# Fitting an antibody to ribosomal protein bS16

A protein surface that mixes charged side chains, oily patches and exposed backbone sets a binder competing demands. Burying nonpolar groups is favorable, but any polar group buried alongside them needs a partner to replace the water it loses. Here that surface belonged to small ribosomal subunit protein bS16 from Ruthia magnifica subsp. Calyptogena magnifica, and the binder was an antibody Fv.

Target: MVKIRLARGGAKKKPFYLIVATDSRKRRDSGYYIERLGYFNPVAHGQEVRLTIEKDRFAYWTSKGAQISDRVKQLVKEFKDPSIYEKRVAT

Starting design: VH: EVQLVQSGAEVKKPGSSVKVSCKASGGTSSYPTINWVRQAPGQGLEWMGGILLRYDMTNYAQKFQGRVTITADESTSTAYMELSSLRSEDTAVYFCARSIKGPPEYRFIWGQGTMVTVSS VL: QSVLTQPPSASGTPGLRVTISCSGSSSNINPFLINWYQHLPGTAPKLLIHSFFNRPSGVPDRFSGSKSGTSASLAISGLQSEDEADYYCAADRGSYSSQVFGGGTKLTVL

Predicted starting complex, target first:
Amino acid sequence: MVKIRLARGGAKKKPFYLIVATDSRKRRDSGYYIERLGYFNPVAHGQEVRLTIEKDRFAYWTSKGAQISDRVKQLVKEFKDPSIYEKRVAT
Amino acid sequence: EVQLVQSGAEVKKPGSSVKVSCKASGGTSSYPTINWVRQAPGQGLEWMGGILLRYDMTNYAQKFQGRVTITADESTSTAYMELSSLRSEDTAVYFCARSIKGPPEYRFIWGQGTMVTVSS
Amino acid sequence: QSVLTQPPSASGTPGLRVTISCSGSSSNINPFLINWYQHLPGTAPKLLIHSFFNRPSGVPDRFSGSKSGTSASLAISGLQSEDEADYYCAADRGSYSSQVFGGGTKLTVL
Repeated sequence: MVKIRLARGGAKKKPFYLIVATDSRKRRDSGYYIERLGYFNPVAHGQEVRLTIEKDRFAYWTSKGAQISDRVKQLVKEFKDPSIYEKRVAT
Repeated sequence: EVQLVQSGAEVKKPGSSVKVSCKASGGTSSYPTINWVRQAPGQGLEWMGGILLRYDMTNYAQKFQGRVTITADESTSTAYMELSSLRSEDTAVYFCARSIKGPPEYRFIWGQGTMVTVSS
Repeated sequence: QSVLTQPPSASGTPGLRVTISCSGSSSNINPFLINWYQHLPGTAPKLLIHSFFNRPSGVPDRFSGSKSGTSASLAISGLQSEDEADYYCAADRGSYSSQVFGGGTKLTVL
């Protein structure tokens, strides 16, 4: 069974996340993943890209019944409608 | 300590095909990827394609689409790259490389390279 | 065609620091993970840095990677004569095994 989730990347003070397809029977802290499907930098600023998703590869795994974590579901909504994030940070 | 051992150097005529092998020894990985990269004389490294073994999925660089075929035989721990319709510009050293991502560390392991010379 | 731009050459003095840059041609370098390879002619390439910052076991700590805006950099401190080599950045594009190499930088140690 395949699961789509976030995996941590980056350095101690420069964190970012990978969106990954994994085998659900593997321990999530094992570092194994099948394929990287995207990138998420929660602290992106300036011209840095905050979020990207490999649409075709993501769709492939979801068509095979992959389960999507709640954190990734929220990022997919933001990727499809960036105004969700823009409203959250406008103050 | 996984090692990748490639087949020997080859001399080929234009229009023919070459099939380079890459055998893994000294370890296992649950989800290995195999990449093929070449370097022509005086040129940089050029990615040709790769395979995700357990799902039998391949991805080829557009430049090589239609001429390259990457396969693997898990029973012998061997991957293959076949390049058809050879031209003189295909003269290069061909490398296989295997990424293994798992605890305690990330590894990216290269074969020794295979020289392929295309001449008449 | 390469979408990653590196200077074709660089030079450094033994014991000092040198930095090699890698910039994306499409301005989307941040969505890719950048790896750095050392290539000595006649040998296989060697992974120095993966995912912008991470040094594999066995790579000396004088090699470091960084990211700034739309660029990645490899830094070599305490430069040694054996560091004279070709250095490549590569974008791991997230599609299984897809990679794009920069043009490479020939480092001379003087």

All structures and outcomes here were computed, and none was tested by experiment. Numbering runs sequentially along each chain, and antibody residues are marked heavy or light. Each variant was built on and compared with the baseline, the best design up to that point. The starting design had no reliably predicted binding pose.

## Heavy Pro103→Ser + light Pro31→Tyr

These prolines, in CDR-H3 and CDR-L1, had no assignable contacts. Together, the replacements left predicted affinity about the same, and the baseline stayed.

Heavy Ser103 lay against target Ala7 and hydrogen-bonded to the backbones of Arg8 and Gly31. Light Tyr31 met target Thr52 and hydrogen-bonded to Glu54. Plausible contacts alone did not make a better design.

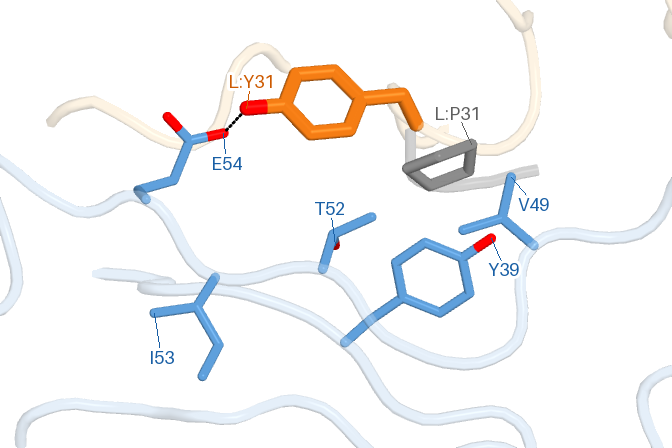
Light Pro31→Tyr near target Val49, Thr52 and Glu54, with the old side chain gray, the new one orange and target residues blue. Dashes in these pictures mark polar contacts in a single prediction; some don't hold up in repeat predictions, and the text doesn't count them.

## Heavy Tyr31→Asp + light Gly94→Ala

Neither old residue, in CDR-H1 and CDR-L3, had a known partner. The pair was expected to leave affinity essentially intact and was not kept. The pose remained uncertain, leaving no contacts to interpret.

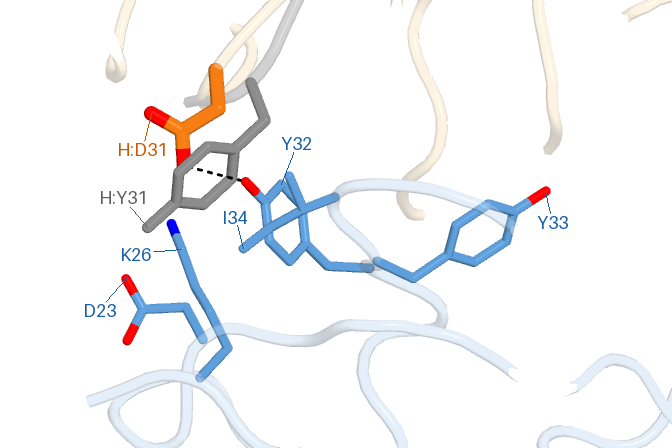
Heavy Tyr31→Asp with target Asp23, Lys26 and Tyr32.

## Heavy Pro104→Thr

This CDR-H3 proline likewise had no defined contacts. Its replacement was predicted to enhance affinity and became the baseline.

A credible pose emerged, although heavy Thr104 only grazed target Arg8. Removing one of two consecutive prolines may have let the loop take a more suitable shape.

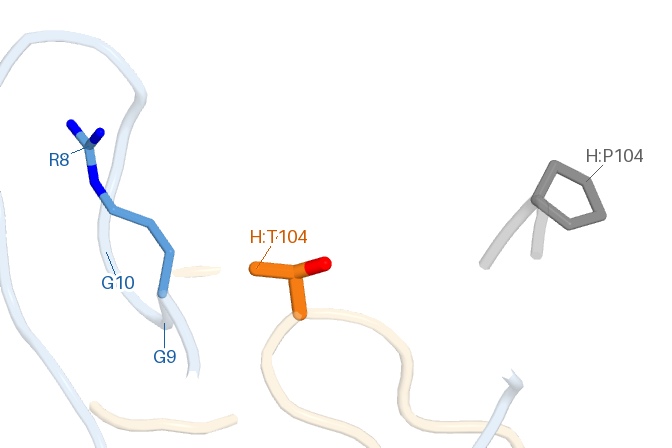
Heavy Pro104→Thr near target Arg8, Gly9 and Gly10, with the old binder laid onto the new pose.

## Light Leu33→Trp

Light Leu33, in CDR-L1, nestled against target Phe16, Leu18 and Arg36. With tryptophan there, the modelled hold loosened, and the variant was dropped. No dependable pose remained, perhaps because the indole was too bulky for a space that suited leucine.

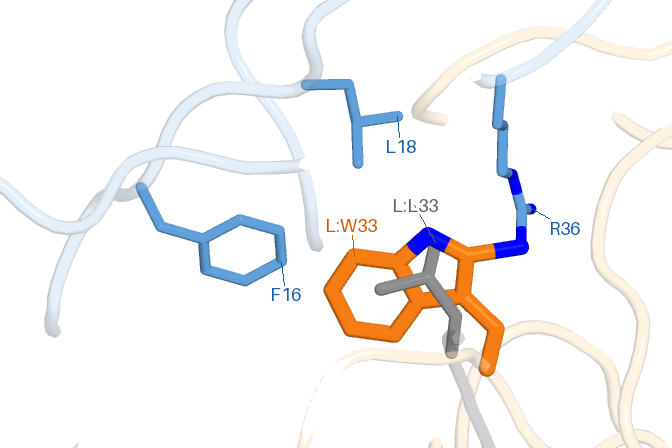
Light Leu33→Trp with target Phe16, Leu18 and Arg36.

## Light Leu33→Phe + light Asp92→Ser

This variant changed the same leucine along with light Asp92 in CDR-L3, which held target Arg36 through a salt bridge and a backbone hydrogen bond. The calculation suggested much weaker binding, and the pair was rejected.

The pose again became uncertain. Crowding by the ring, loss of the charge, or both could have been responsible.

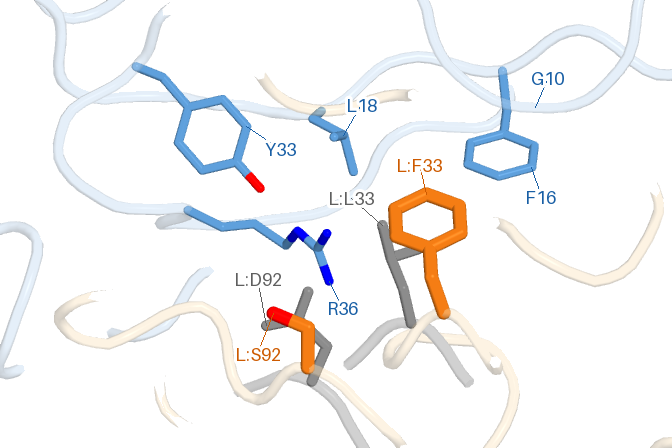
Light Leu33→Phe + light Asp92→Ser with target Phe16, Leu18 and Arg36.

## Light Asp92→Ser

Here the partner of target Arg36 was replaced alone. Predicted affinity was compromised, and the baseline stood.

No convincing pose survived, suggesting that the carboxylate helped anchor this baseline. The loss was smaller than in the double variant, so light Phe33 had probably done additional harm.

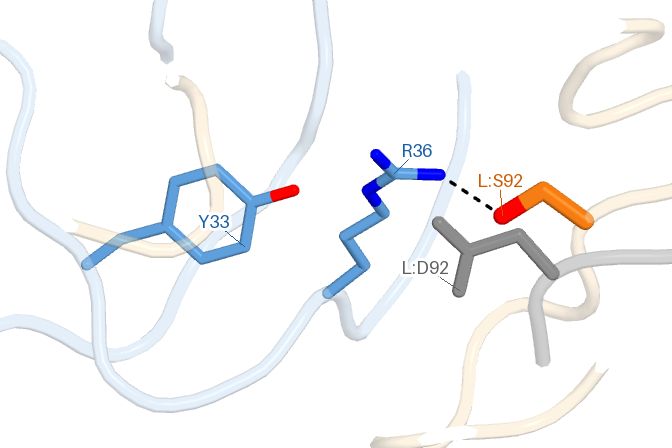
Light Asp92→Ser with target Tyr33 and Arg36.

## Light Ser97→Asn

Light Ser97, in CDR-L3, had no persistent contact with the target. Asparagine was expected to raise affinity and was carried forward.

It hydrogen-bonded to the backbone of target Ile34, which its longer amide side chain could presumably reach where serine could not. Light Phe53 also gained contact with target Phe16, and the light Tyr96 backbone bonded to Glu35, while light Gly94 lost its backbone bond to Arg36.

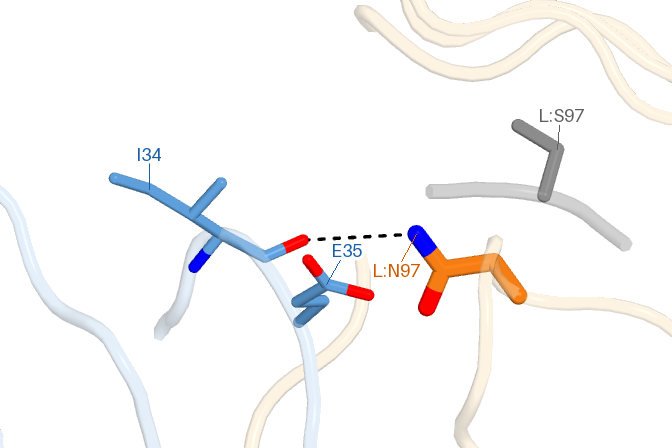
Light Ser97→Asn with target Ile34 and Glu35.

## Light Pro31→Leu + light Tyr96→Leu

Light Pro31 rested on target Thr52. Light Tyr96 leaned on target Arg57, besides its backbone bond to Glu35. The pair was predicted to be affinity-neutral and was not adopted.

Light Leu31 met target Val49, light Leu96 only brushed Glu35, and light Leu33 lost contact with Leu18 and Tyr39. Gains and losses may have cancelled.

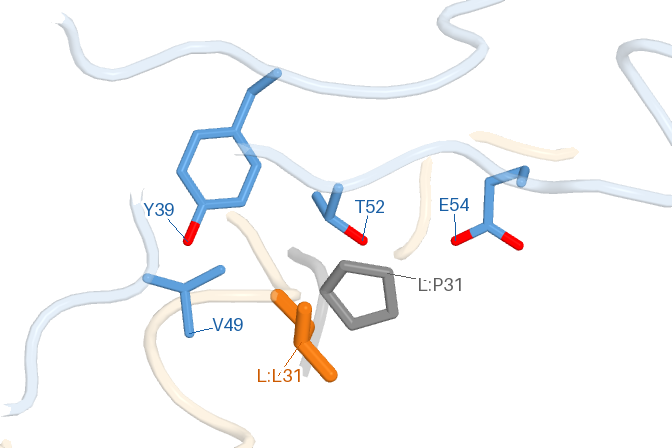
Light Pro31→Leu with target Tyr39, Val49 and Thr52.

## Heavy Glu105→Tyr + light Tyr96→Asp

Heavy Glu105, in CDR-H3, lay against target Tyr32, and light Tyr96 engaged Glu35 and Arg57. With both replaced, the computed hold loosened, so the baseline remained.

Heavy Tyr105 kept the contact with target Tyr32 and bonded to its backbone. Light Asp96 scarcely reached target Glu35, and heavy Leu52 left Ile34. Repulsion between the two acids was plausible, but neither replacement was tested alone.

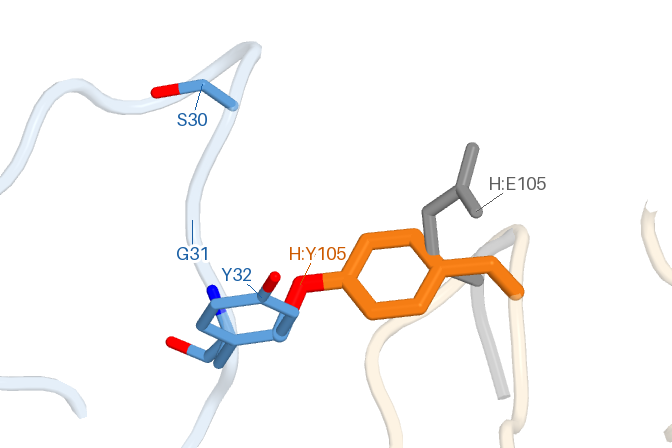
Heavy Glu105→Tyr with target Ser30, Gly31 and Tyr32.

## Light Arg93→Thr + light Tyr96→Phe

Light Arg93, in CDR-L3, only skimmed target Arg36 and Glu54, while light Tyr96 had its Glu35 and Arg57 contacts. The prediction was weaker binding, and the variant was set aside.

Light Thr93 stayed just as marginal. Light Phe96 lay against target Glu35 but lost the hydrogen bond and the Arg57 contact, although heavy Met57 gained Tyr60. The missing hydroxyl was not a sufficient explanation, since leucine had been tolerated in another pair.

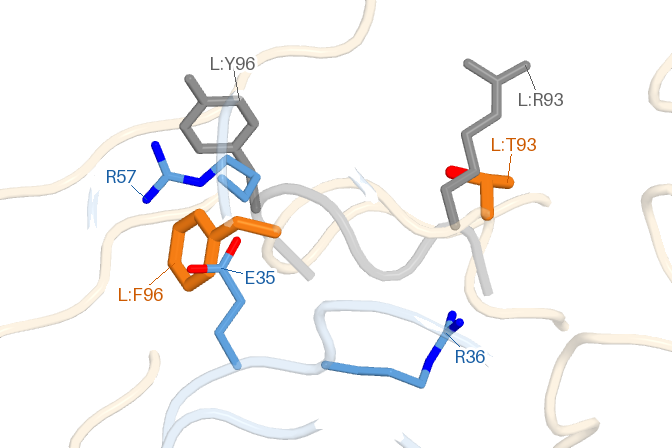
Light Arg93→Thr + light Tyr96→Phe with target Glu35, Arg36 and Arg57.

## Light Tyr96→Glu

The tyrosine contacting target Glu35 and Arg57 was now replaced alone. Predicted affinity was severely compromised, and glutamate was discarded.

The pose became unreliable. As with aspartate, a negative charge beside target Glu35 probably cost more than nearby Arg57 could repay.

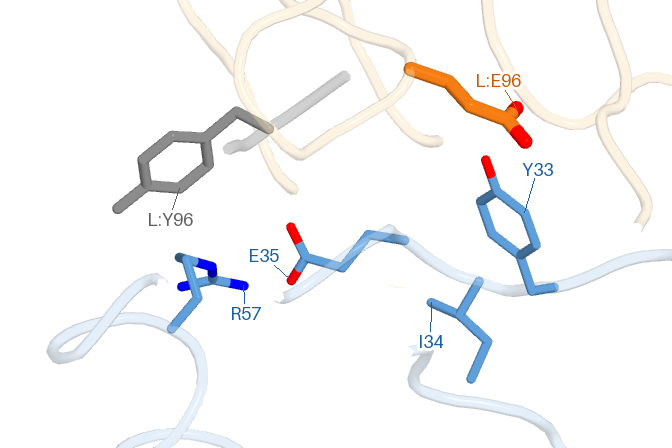
Light Tyr96→Glu near target Glu35 and Arg57, with the variant laid onto the earlier design's pose.

## Heavy Ile100→Leu + light Arg93→Met

Heavy Ile100, in CDR-H3, sat against target Tyr32, and light Arg93 was at the fringe of Arg36 and Glu54. The pair was expected to raise affinity and became the baseline.

Both new residues kept essentially the same contacts. Elsewhere, heavy Met57 gained target Tyr60 and light Asn28 reached Glu48 and the Gln47 backbone, while heavy Leu52 lost Ile34. A better leucine fit or less positive charge near target Arg36 may have helped, but the credit could not be divided.

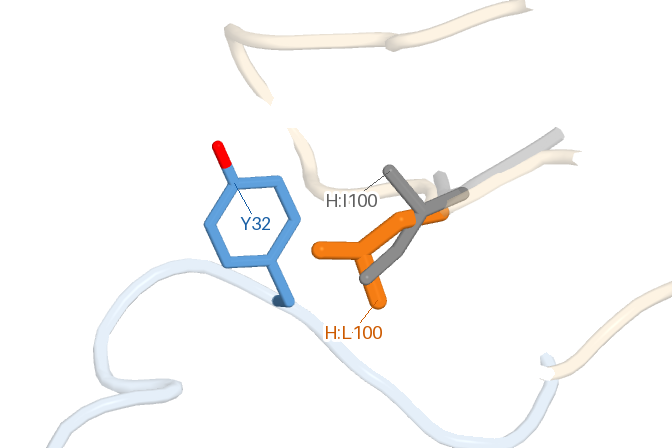
Heavy Ile100→Leu with target Tyr32.

## Light Pro31→Gly

Light Pro31 now touched target Val49 and Thr52, and its backbone bonded to Arg36. Glycine was computed to be affinity-neutral, so the baseline was unchanged.

It made only glancing contacts, and light Asp92 lost its salt bridge to target Arg36. Light Asn30 settled against target Val49, possibly compensating.

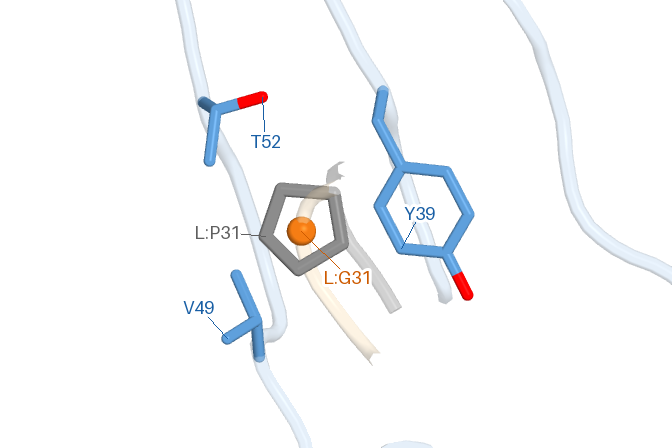
Light Pro31→Gly with target Tyr39, Val49 and Thr52.

## Heavy Gly102→Ser + light Pro31→Gly

Heavy Gly102, in CDR-H3, hardly reached target Gly31, Tyr32 and Tyr33, while light Pro31 met Arg36, Val49 and Thr52. With both replaced, the predicted hold tightened, and both were carried forward.

Heavy Ser102 fitted against target Gly31 and Tyr32, while light Gly31 remained peripheral. Heavy Pro103 gained target Arg8 and Leu18, and heavy Arg54 formed a salt bridge with Asp23, although heavy Glu105, light Asn28 and light Asn30 lost some packing. Because the glycine replacement alone had been neutral, serine probably drove the gain, perhaps by seating CDR-H3 more closely.

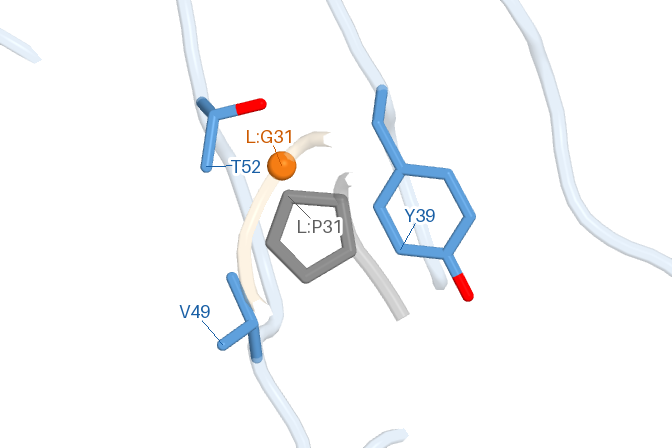
Light Pro31→Gly with target Tyr39, Val49 and Thr52, in the double variant.

## Light Asn97→Leu

Light Asn97 bonded to the backbone of target Ile34 and lay against Glu35. Leucine was predicted to weaken binding greatly and was rejected.

It made no lasting contact. Heavy Met57 and light Tyr96 also lost interactions with target Arg57, and light Phe52 left Phe16. Leucine resembles asparagine in size but has no side-chain hydrogen-bonding group, so the amide was probably what mattered.

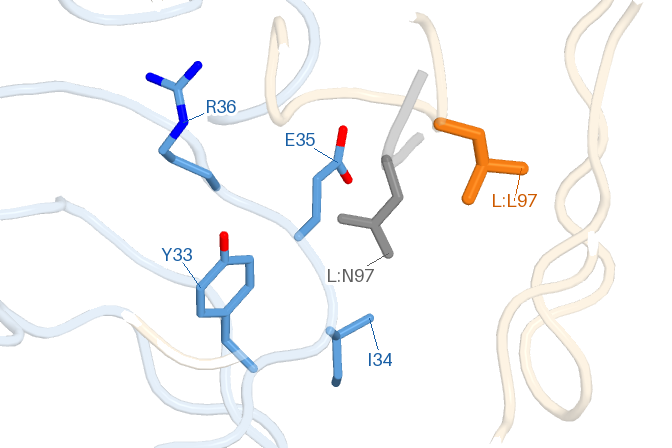
Light Asn97→Leu with target Ile34 and Glu35.

## Heavy Ser102→Leu

Heavy Ser102 rested against target Gly31 and Tyr32. With leucine, predicted affinity fell sharply, and serine was retained.

Heavy Leu102 touched only target Tyr32, which heavy Pro32 also reached. Heavy Pro103 lost target Arg8 and Leu18, and heavy Met57 lost Arg57. The larger side chain probably pushed the loop out of place.

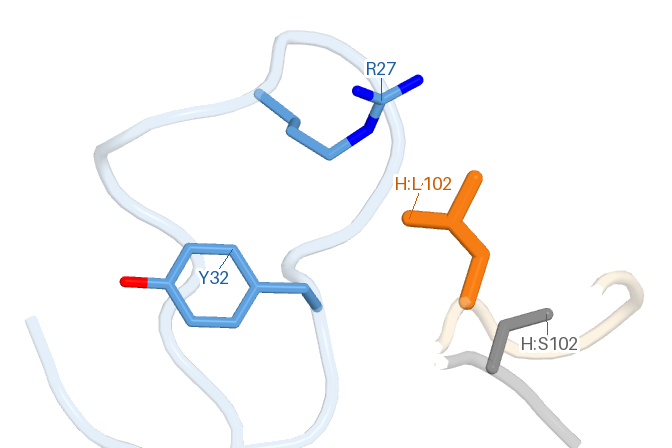
Heavy Ser102→Leu near target Arg27 and Tyr32, with the old binder laid onto the new pose.

## The resulting design

The best design carried heavy Ile100→Leu + Gly102→Ser + Pro104→Thr and light Pro31→Gly + Arg93→Met + Ser97→Asn. It was predicted to bind far better than the start, with moderate confidence in the interface.

Final design: VH: EVQLVQSGAEVKKPGSSVKVSCKASGGTSSYPTINWVRQAPGQGLEWMGGILLRYDMTNYAQKFQGRVTITADESTSTAYMELSSLRSEDTAVYFCARSLKSPTEYRFIWGQGTMVTVSS VL: QSVLTQPPSASGTPGLRVTISCSGSSSNINGFLINWYQHLPGTAPKLLIHSFFNRPSGVPDRFSGSKSGTSASLAISGLQSEDEADYYCAADMGSYNSQVFGGGTKLTVL

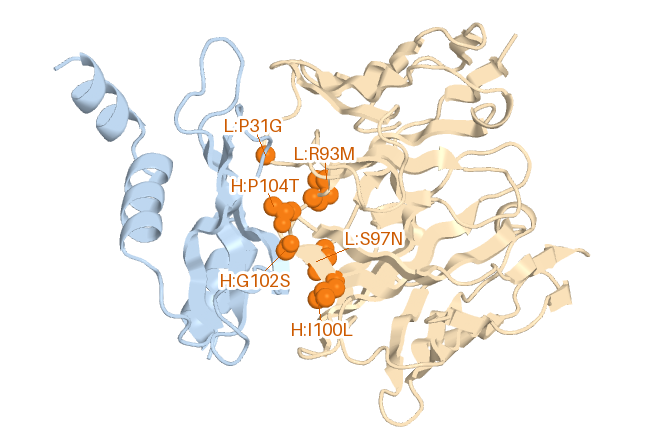
The whole final complex, with the target pale blue, the binder pale orange and side chains that differ from the start as orange spheres.

## What the predictions favored at this site

The modelled interface centered on target Gly31 through Arg36. Heavy Leu100, Lys101, Ser102, Glu105 and Arg107 gathered around target Tyr32 and Tyr33, while light Asn97 and Tyr96 hydrogen-bonded to Ile34 and Glu35. The predictions favored a small side chain at heavy 102, threonine over proline at heavy 104, and an amide at light 97. Aspartate was preferred to serine at light 92, although only its backbone bond to target Arg36 persisted.

Nonpolar contacts flanked this center. Light Leu33, Phe52 and Phe53 covered target Phe16, heavy Pro103 reached Leu18, and heavy Tyr55 and Met57 met Trp61. Heavy Arg54 paired with target Asp23, though close to the like-charged Lys26. Light 31 appeared tolerant.

The predictions argued against aromatic bulk at light 33, an acid in place of light Tyr96, and leucine at either light 97 or heavy 102.